# Fitting a helical minibinder to a GLPGLI family protein

This site on a GLPGLI family protein from Chitinophaga poses a mixed chemical problem. Lysines crowd around a tyrosine on one side, while a helix and a proline-containing loop offer nonpolar surface on the other. A binder has to cover the greasy patches without stranding charged groups away from water or a partner.

Target sequence: MKQTFLTAGLLILSIASFAQDADNDEYELKGNEQQGYIITKDDQKIEGIVKLYGKASNPWVNQKKVKFLAKESIDPSKKRQKFKVFDADDMKEYVAIEDSVERHFRLIKFTNKREGLTSGGGLGAQIKTIKNLASTTHMAEVIVDGPITMYRLYGYPSPVAVGNGDVAEAEAAEQNLRENPDILFQKGTDKPKELASSDIKKLVSDCQTVADKLAAGGYSTYDPAKEEKKKSAMGKLIKGELDRGGDKLLNMGTEIFGDYNKTCK

Starting minibinder, 75 residues: GRRRRQAAQDAEDDVISREIMRLLERRLPFLQRAKRRNRSEDTRDTLTVLIEDVLDAQKAVRANLAERARRAARR

Structure prediction before any mutation:
Amino acid sequence: MKQTFLTAGLLILSIASFAQDADNDEYELKGNEQQGYIITKDDQKIEGIVKLYGKASNPWVNQKKVKFLAKESIDPSKKRQKFKVFDADDMKEYVAIEDSVERHFRLIKFTNKREGLTSGGGLGAQIKTIKNLASTTHMAEVIVDGPITMYRLYGYPSPVAVGNGDVAEAEAAEQNLRENPDILFQKGTDKPKELASSDIKKLVSDCQTVADKLAAGGYSTYDPAKEEKKKSAMGKLIKGELDRGGDKLLNMGTEIFGDYNKTCK
Amino acid sequence: GRRRRQAAQDAEDDVISREIMRLLERRLPFLQRAKRRNRSEDTRDTLTVLIEDVLDAQKAVRANLAERARRAARR
């Protein structure tokens, strides 16, 4: 081992070299800006700065658009940078990086046909049905990636939400959307489907290791009795009956599909 | 029979579609005005997405009306 001072000298030179490589023309991120990238329709990765459209209070806006500044377009001499707006026509995916945690938003096609089938009458239900059918492409957040990909997809607020007199009702409806995202999965090249109405045992049955572990009770998030009741209640599926643990579906899918993707080929 | 029931359903759906379009047409200028008056970038971004949701819904309603009109013309 070389002398400690030589090692410390190399670290000092590395720090100075770091400072010169990052030298004073680097763009300094503002509070609502994150390092990130987009993947274009022709699979080109473009690195830059991401500004998410949505906050924790309105996560569904992240599913439509992002503001993006390509690294090559940064002008360090200007206080304000000109971000461009990207949507589903411009990209396959965008990624925002916060504290080394990557949030991936990937283009999927999905229509909640179950909502249309169970809406019944009423003008409000018909407006929601039409909106769901019109909104068929989404930048859905990827929670698990691999041979089985899992997404979290929030519903969208009604485009005909009432005026000032209904603020409390609008807030309650938005809170319901925040608390009850759809958990979707996509196996291979299949279309995305809802996990809540799907048989996870069947989904992983082509991988004996995961299927055996599931049958042996090896996943702490899986309740076989609850999953059997889910199948028998399929024809009675309504909002609220399956709502009690969007986090439970998220946790179950994260554990089981995560293991499937690491273990199965 | 089945053609008569489909035509009756289409007529009911047209009434609903026109009412929905009227509501969307009333909502749009309120959102556009709110966006023009708001200085917060975050609020303007949220309103942008809401405005586009209204426009997308109008497009879907027009497409549904046009499809039902084409079906009626084929009868």

All structures and outcomes here are computed predictions, and none has been tested at the bench. Each mutant is made from the best design so far and compared with it.

## The proline loop and the tyrosine patch

The binder substitution R27→I is predicted to weaken binding greatly. In the starting design, this helix 1 arginine lies against target P159 and V160 and hydrogen bonds to the backbone of P159. Isoleucine is shorter and has no side-chain donor, which may explain the loss, although the mutant cannot be placed reliably on the target. R27 stays.

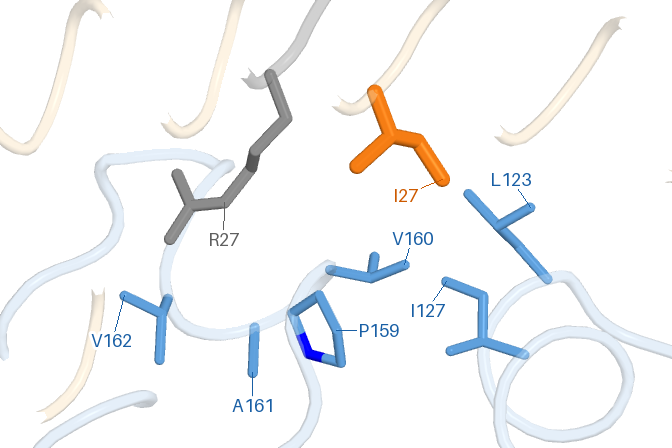
R27→I near target P159 and V160, with the old side chain in gray, the new one in orange and target residues in blue. Only one of the repeated predictions is pictured each time, with dashes for its possible hydrogen bonds; some don't hold up in repeat predictions, and the text doesn't count them.

With D45→H in binder helix 2, predicted binding is sharply reduced. The aspartate rests on target Y53 and forms a salt bridge with target K67. Histidine presumably gives up that charge pairing without supplying a good fit in return, but the modelled complex is too uncertain to show this.

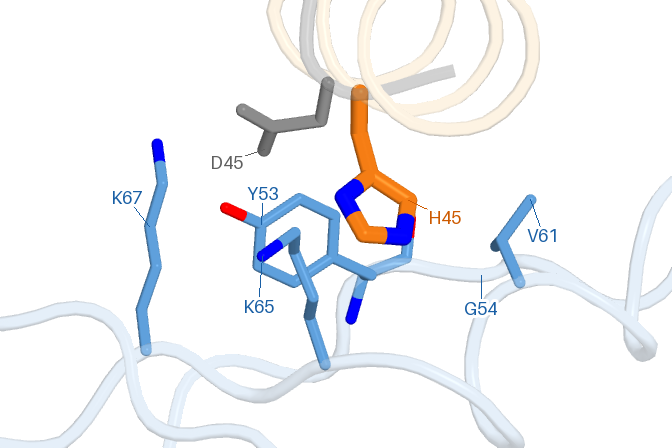
D45→H overlaid on the earlier design's pose, beside target Y53, V61, K65 and K67.

The R27→N mutant is expected to be a much weaker binder, and it has no dependable bound position. Asparagine can donate a hydrogen bond, so polarity alone seems insufficient. Like isoleucine, it may lack the length to reach the backbone of target P159 while lying along the loop.

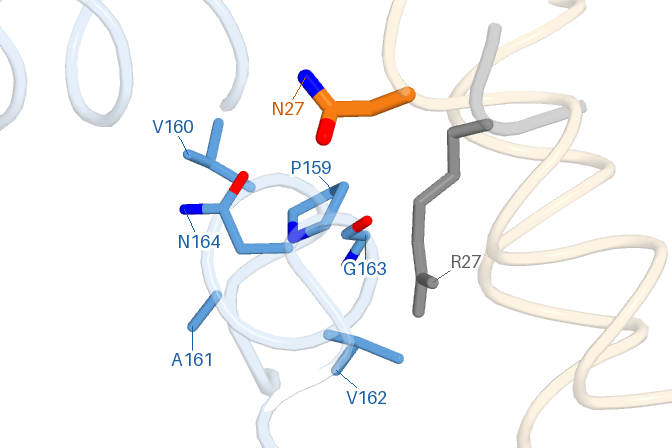
R27→N beside the target stretch from P159 to N164.

L24→I, in binder helix 1, is predicted to diminish binding severely. The leucine sits against target P159 and V160, while the mutant yields no trustworthy arrangement. Isoleucine has the same size but branches closer to the backbone, so the loss suggests that shape, or leucine's greater preference for helices, matters here.

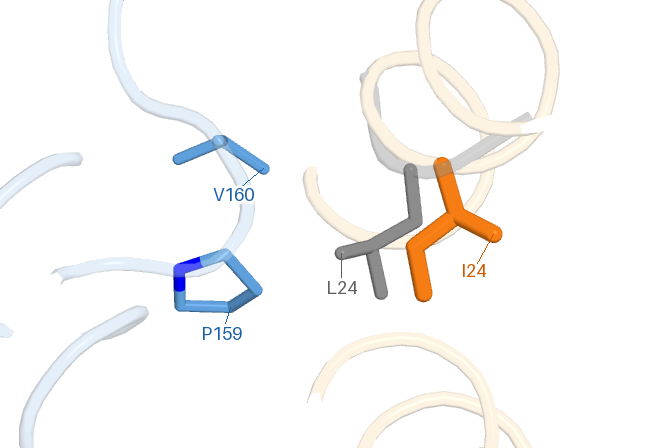
L24→I superimposed on the earlier design's pose, with target P159 and V160.

One turn away, I20→L is predicted to weaken binding. Binder I20 touches L123 and Q126 on a target helix, and the leucine mutant's placement is uncertain. Leucine generally suits helices well, so a poorer fit of its branch against the target is the likelier cause.

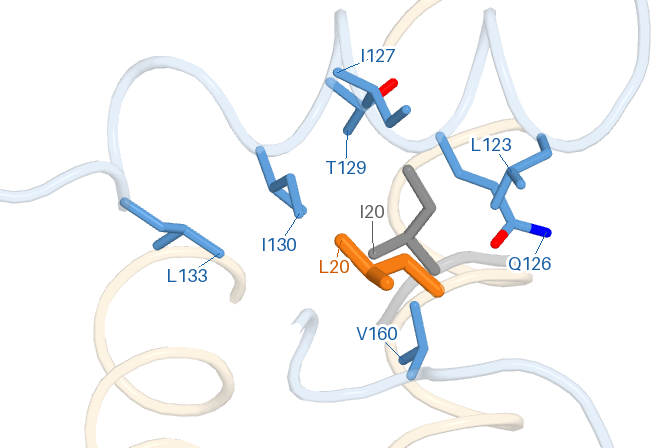
I20→L among target L123, Q126, I127 and I130.

Predicted binding falls steeply with D45→Y. Tyrosine cannot reproduce the aspartate's salt bridge to target K67, and no reliable structure shows whether it keeps the contact with target Y53. Like histidine, it brings a ring bearing a polar group, which this design may struggle to accommodate.

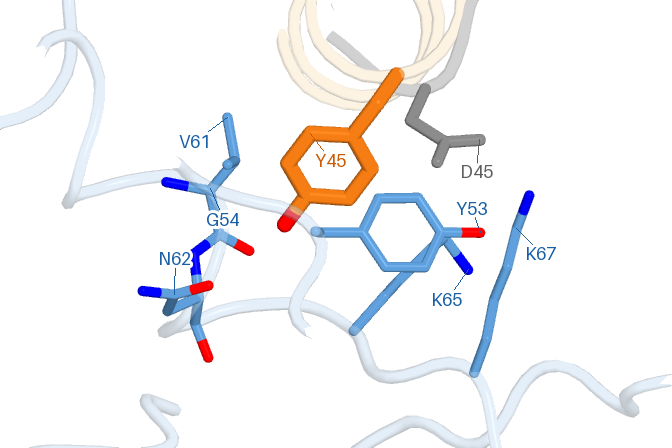
D45→Y laid over the earlier design's pose, near target Y53, V61, K65 and K67.

L24→K is also expected to give a far weaker binder. The mutant's contacts cannot be read with confidence, but a charged amine is plausibly a poor replacement for leucine against nonpolar target P159 and V160. The starting sequence remains the best design so far.

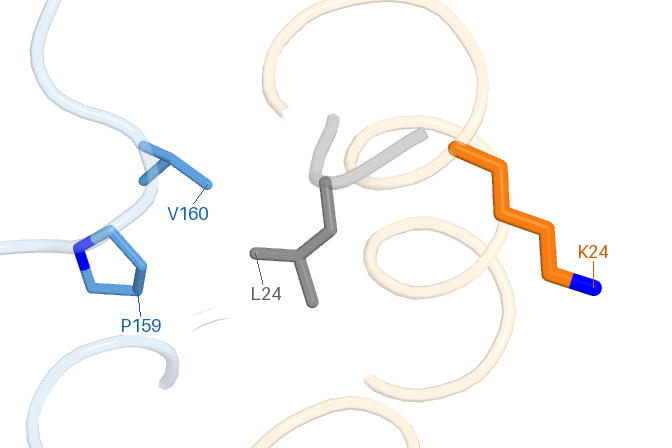
L24→K mapped onto the earlier design's pose, next to target P159 and V160.

## Around target E174

L50→R, in binder helix 2, is predicted to strengthen binding. The leucine has no consistent partner, whereas arginine reaches target E174 and forms a salt bridge. Farther along the helix, binder N64 gains packing against target K131 and a hydrogen bond to its backbone, while binder V49 loses contact with target K64. Turning an idle nonpolar side chain into a charge partner probably drives the gain. R50 is carried forward.

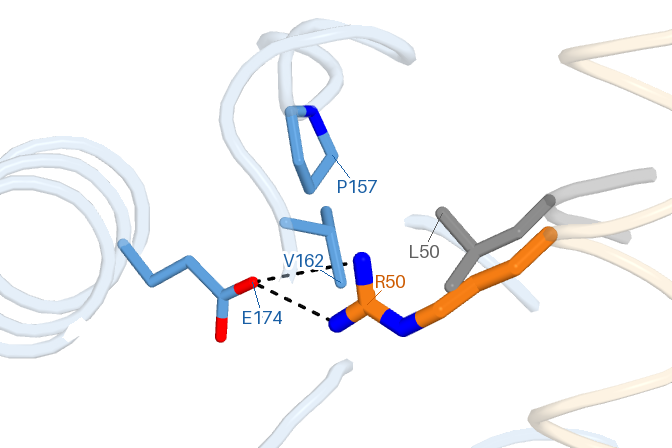
L50→R with target P157, V162 and E174.

When that arginine is replaced through R50→W, predicted binding is reduced. Tryptophan only grazes target W60 and E174, and the salt bridge disappears. Binder I20 and N64 also lose their packing on target I130, and N64 its backbone hydrogen bond to target K131. Both leucine and tryptophan trail arginine, suggesting that nonpolar bulk cannot stand in for a long, positive side chain.

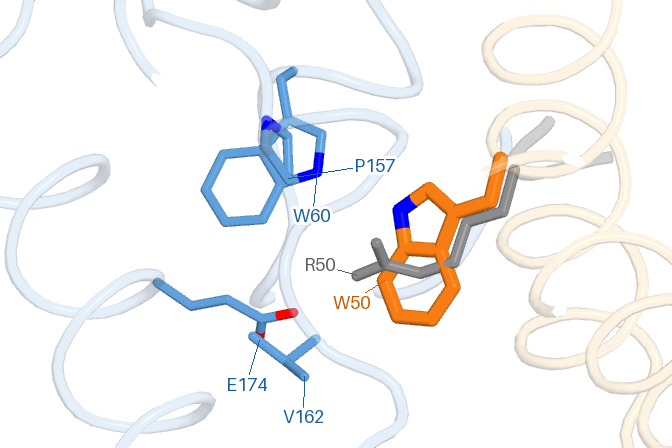
R50→W near target W60, P157 and E174.

## Helix 1 against target L123 and Q126

L23→M leaves predicted binding essentially unchanged. In the best design so far, binder L23 touches target L123 and V160, and methionine touches the same residues. A flexible nonpolar chain of similar size apparently does the same job, and leucine is retained.

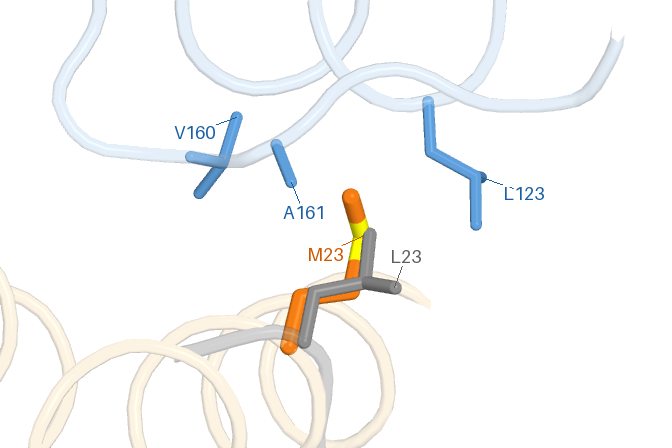
L23→M beside target L123, V160 and A161.

The I16→L mutant is expected to bind about as well as the best design so far. Binder I16 leans on target Q126, but leucine finds no lasting contact. Packing of binder I20 on target I127 and of binder L23 on target L123 is lost too. These contacts seem to contribute little, and the substitution is not kept.

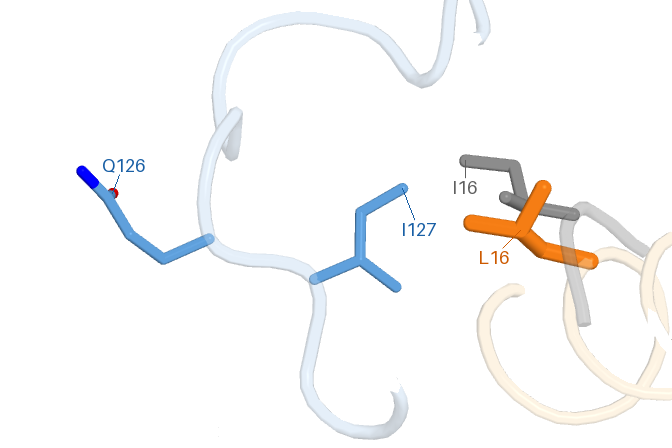
I16→L next to target Q126 and I127.

## Helix 2 against target K51, K67 and N58

E41→N is predicted to diminish binding greatly. Binder E41 forms salt bridges with K51 and K67 on the target's strands, while the shorter, neutral asparagine holds no steady contact. Binder V49 also slips away from target K65. The lysines appear to call for negative charge, reach or both, since this substitution removes the two together.

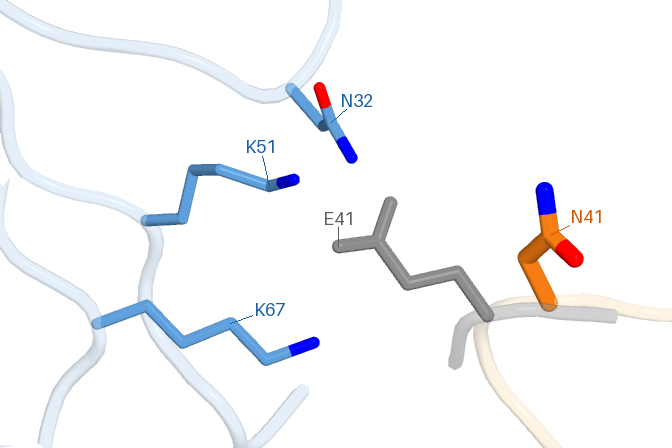
E41→N with target N32, K51 and K67.

Predicted binding is improved by T46→V. Binder T46 hydrogen bonds to target N58; valine, with a methyl in place of the hydroxyl, packs against that residue instead. Binder R50 now makes a hydrogen bond to N58. A reasonable inference is that valine supplies compact packing while arginine takes over the polar role. V46 joins R50 in the best design so far.

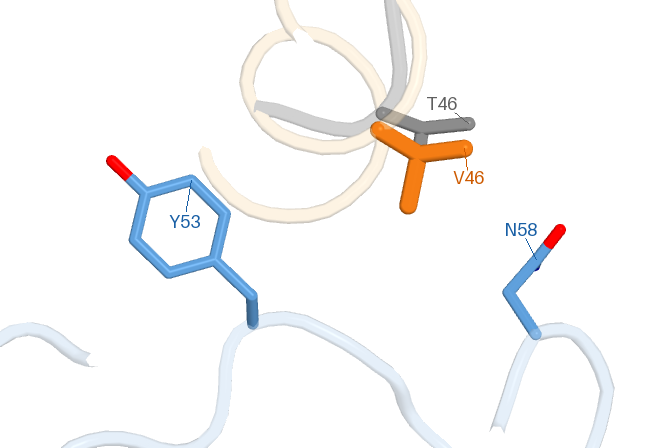
T46→V beside target Y53 and N58.

## The surfaces around target L123 and N58

Back on binder helix 1, L23→K makes no appreciable difference to predicted binding. Leucine now contacts target L123, V160 and N164, whereas lysine keeps only L123. Its hydrocarbon stem may provide enough packing while its charged tip stays in water. Leucine remains in place.

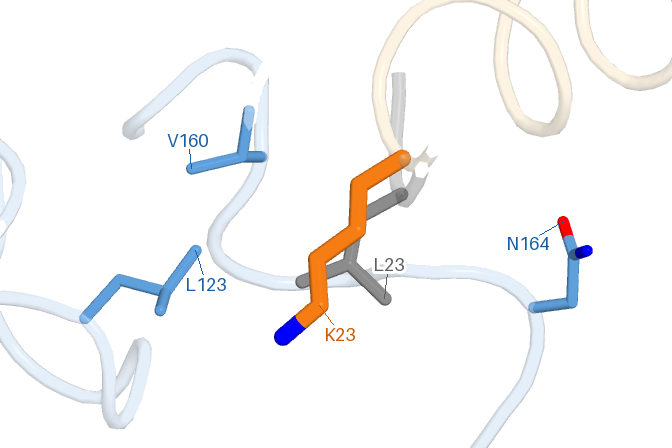
L23→K near target L123, V160 and N164.

V46→H is expected to produce a weaker binder. Histidine preserves valine's packing against target N58 and adds a hydrogen bond to it, but binder R50 loses its own bond to N58. Threonine and histidine both bond to this asparagine and both trail valine, which suggests that a polar residue here competes with R50. Valine stays.

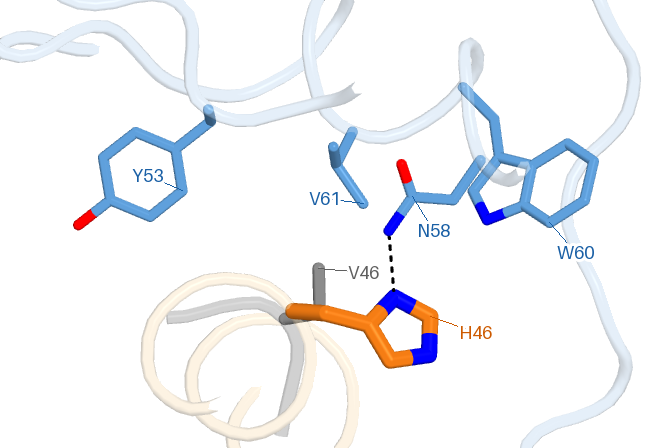
V46→H among target Y53, N58, W60 and V61.

With L23→Y, predicted binding holds level. Tyrosine keeps leucine's contacts with target L123 and V160, trades target N164 for A161, and hydrogen bonds to the A161 backbone. Meanwhile, the bond between binder R50 and target N58 is lost. The gains and losses may cancel, or position 23 may simply be permissive. Tyrosine is not adopted.

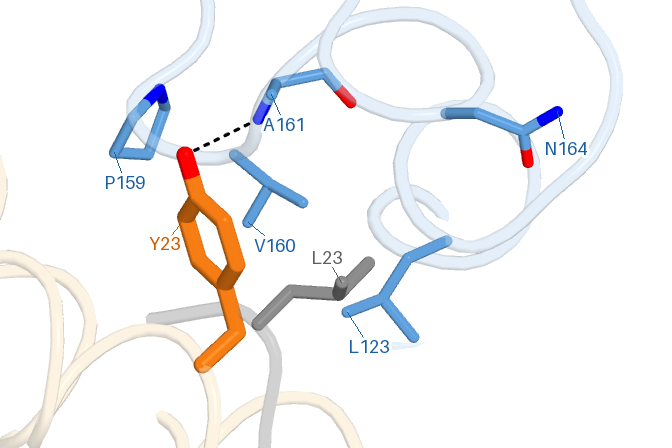
L23→Y with target L123, V160, A161 and N164.

## The patch around target Y53

D45→F is predicted to boost binding. The aspartate's salt bridge to target K67 gives way to a ring that keeps the contact with target Y53 and also nestles against target V61, K65 and K67. Binder E41 and D42 now pack against Y53, with E41 also hydrogen bonding to it. In exchange, E41 loses its salt bridge to K67, and binder V49 leaves target Y53 and V61. F45 is kept.

The ring probably benefits from the nonpolar surface of the tyrosine, valine and lysine stems. Histidine and tyrosine may have suffered from putting polar atoms into that space. They were tried before R50 and V46 were present, however, so the contrast could also reflect the surrounding design.

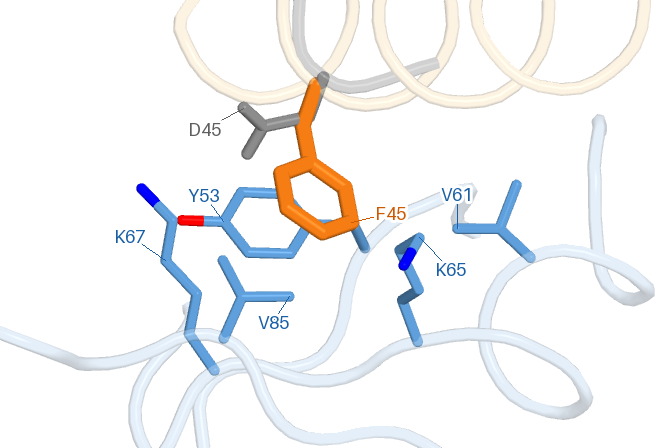
D45→F among target Y53, V61, K65, K67 and V85.

## The interface as a whole

The best design overall combines L50→R, T46→V and D45→F. It is expected to be a much stronger binder than the starting design, and its interface is predicted with confidence.

Final sequence: GRRRRQAAQDAEDDVISREIMRLLERRLPFLQRAKRRNRSEDTRFVLTVRIEDVLDAQKAVRANLAERARRAARR

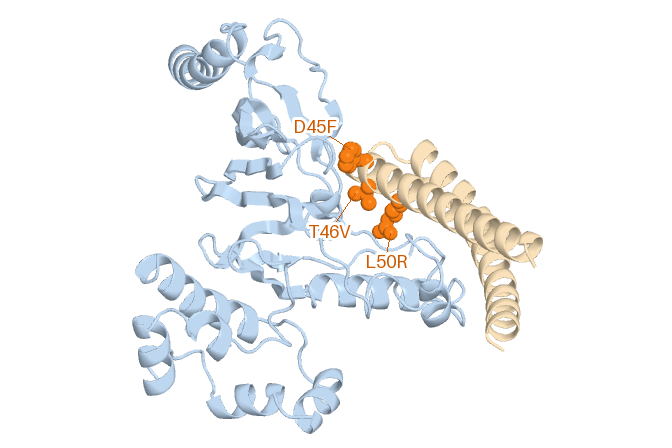
The final complex, with the target in pale blue, the binder in pale orange and the substituted side chains F45, V46 and R50 as orange spheres.

On binder helix 2, the predictions favor nonpolar packing flanked by long, charged side chains. That means phenylalanine at position 45 against target Y53 and V61, and a compact valine at 46 against target N58. On either side, they favor glutamate at 41 to pair with target K51, and arginine at 50 to reach target E174 and N58. Binder E52, D53 and E67 add salt bridges to target K65, K64 and K131, respectively, although no mutant tests them.

On helix 1, the predictions favor particular nonpolar shapes: isoleucine at 20 against the target helix and leucine at 24 against the proline loop. Arginine is the safest choice at 27, since both replacements are costly in the starting design, even though it shows no steady contact in the final complex. There is more freedom at 16, which accepts leucine, and at 23, which accepts methionine, lysine or tyrosine.

The predictions argue against shorter, neutral residues at 27 and 41, shifted branching at 20 and 24, lysine at 24, hydrogen-bonding side chains at 46 and nonpolar bulk at 50. Polar rings at 45 are also disfavored, at least in the starting design.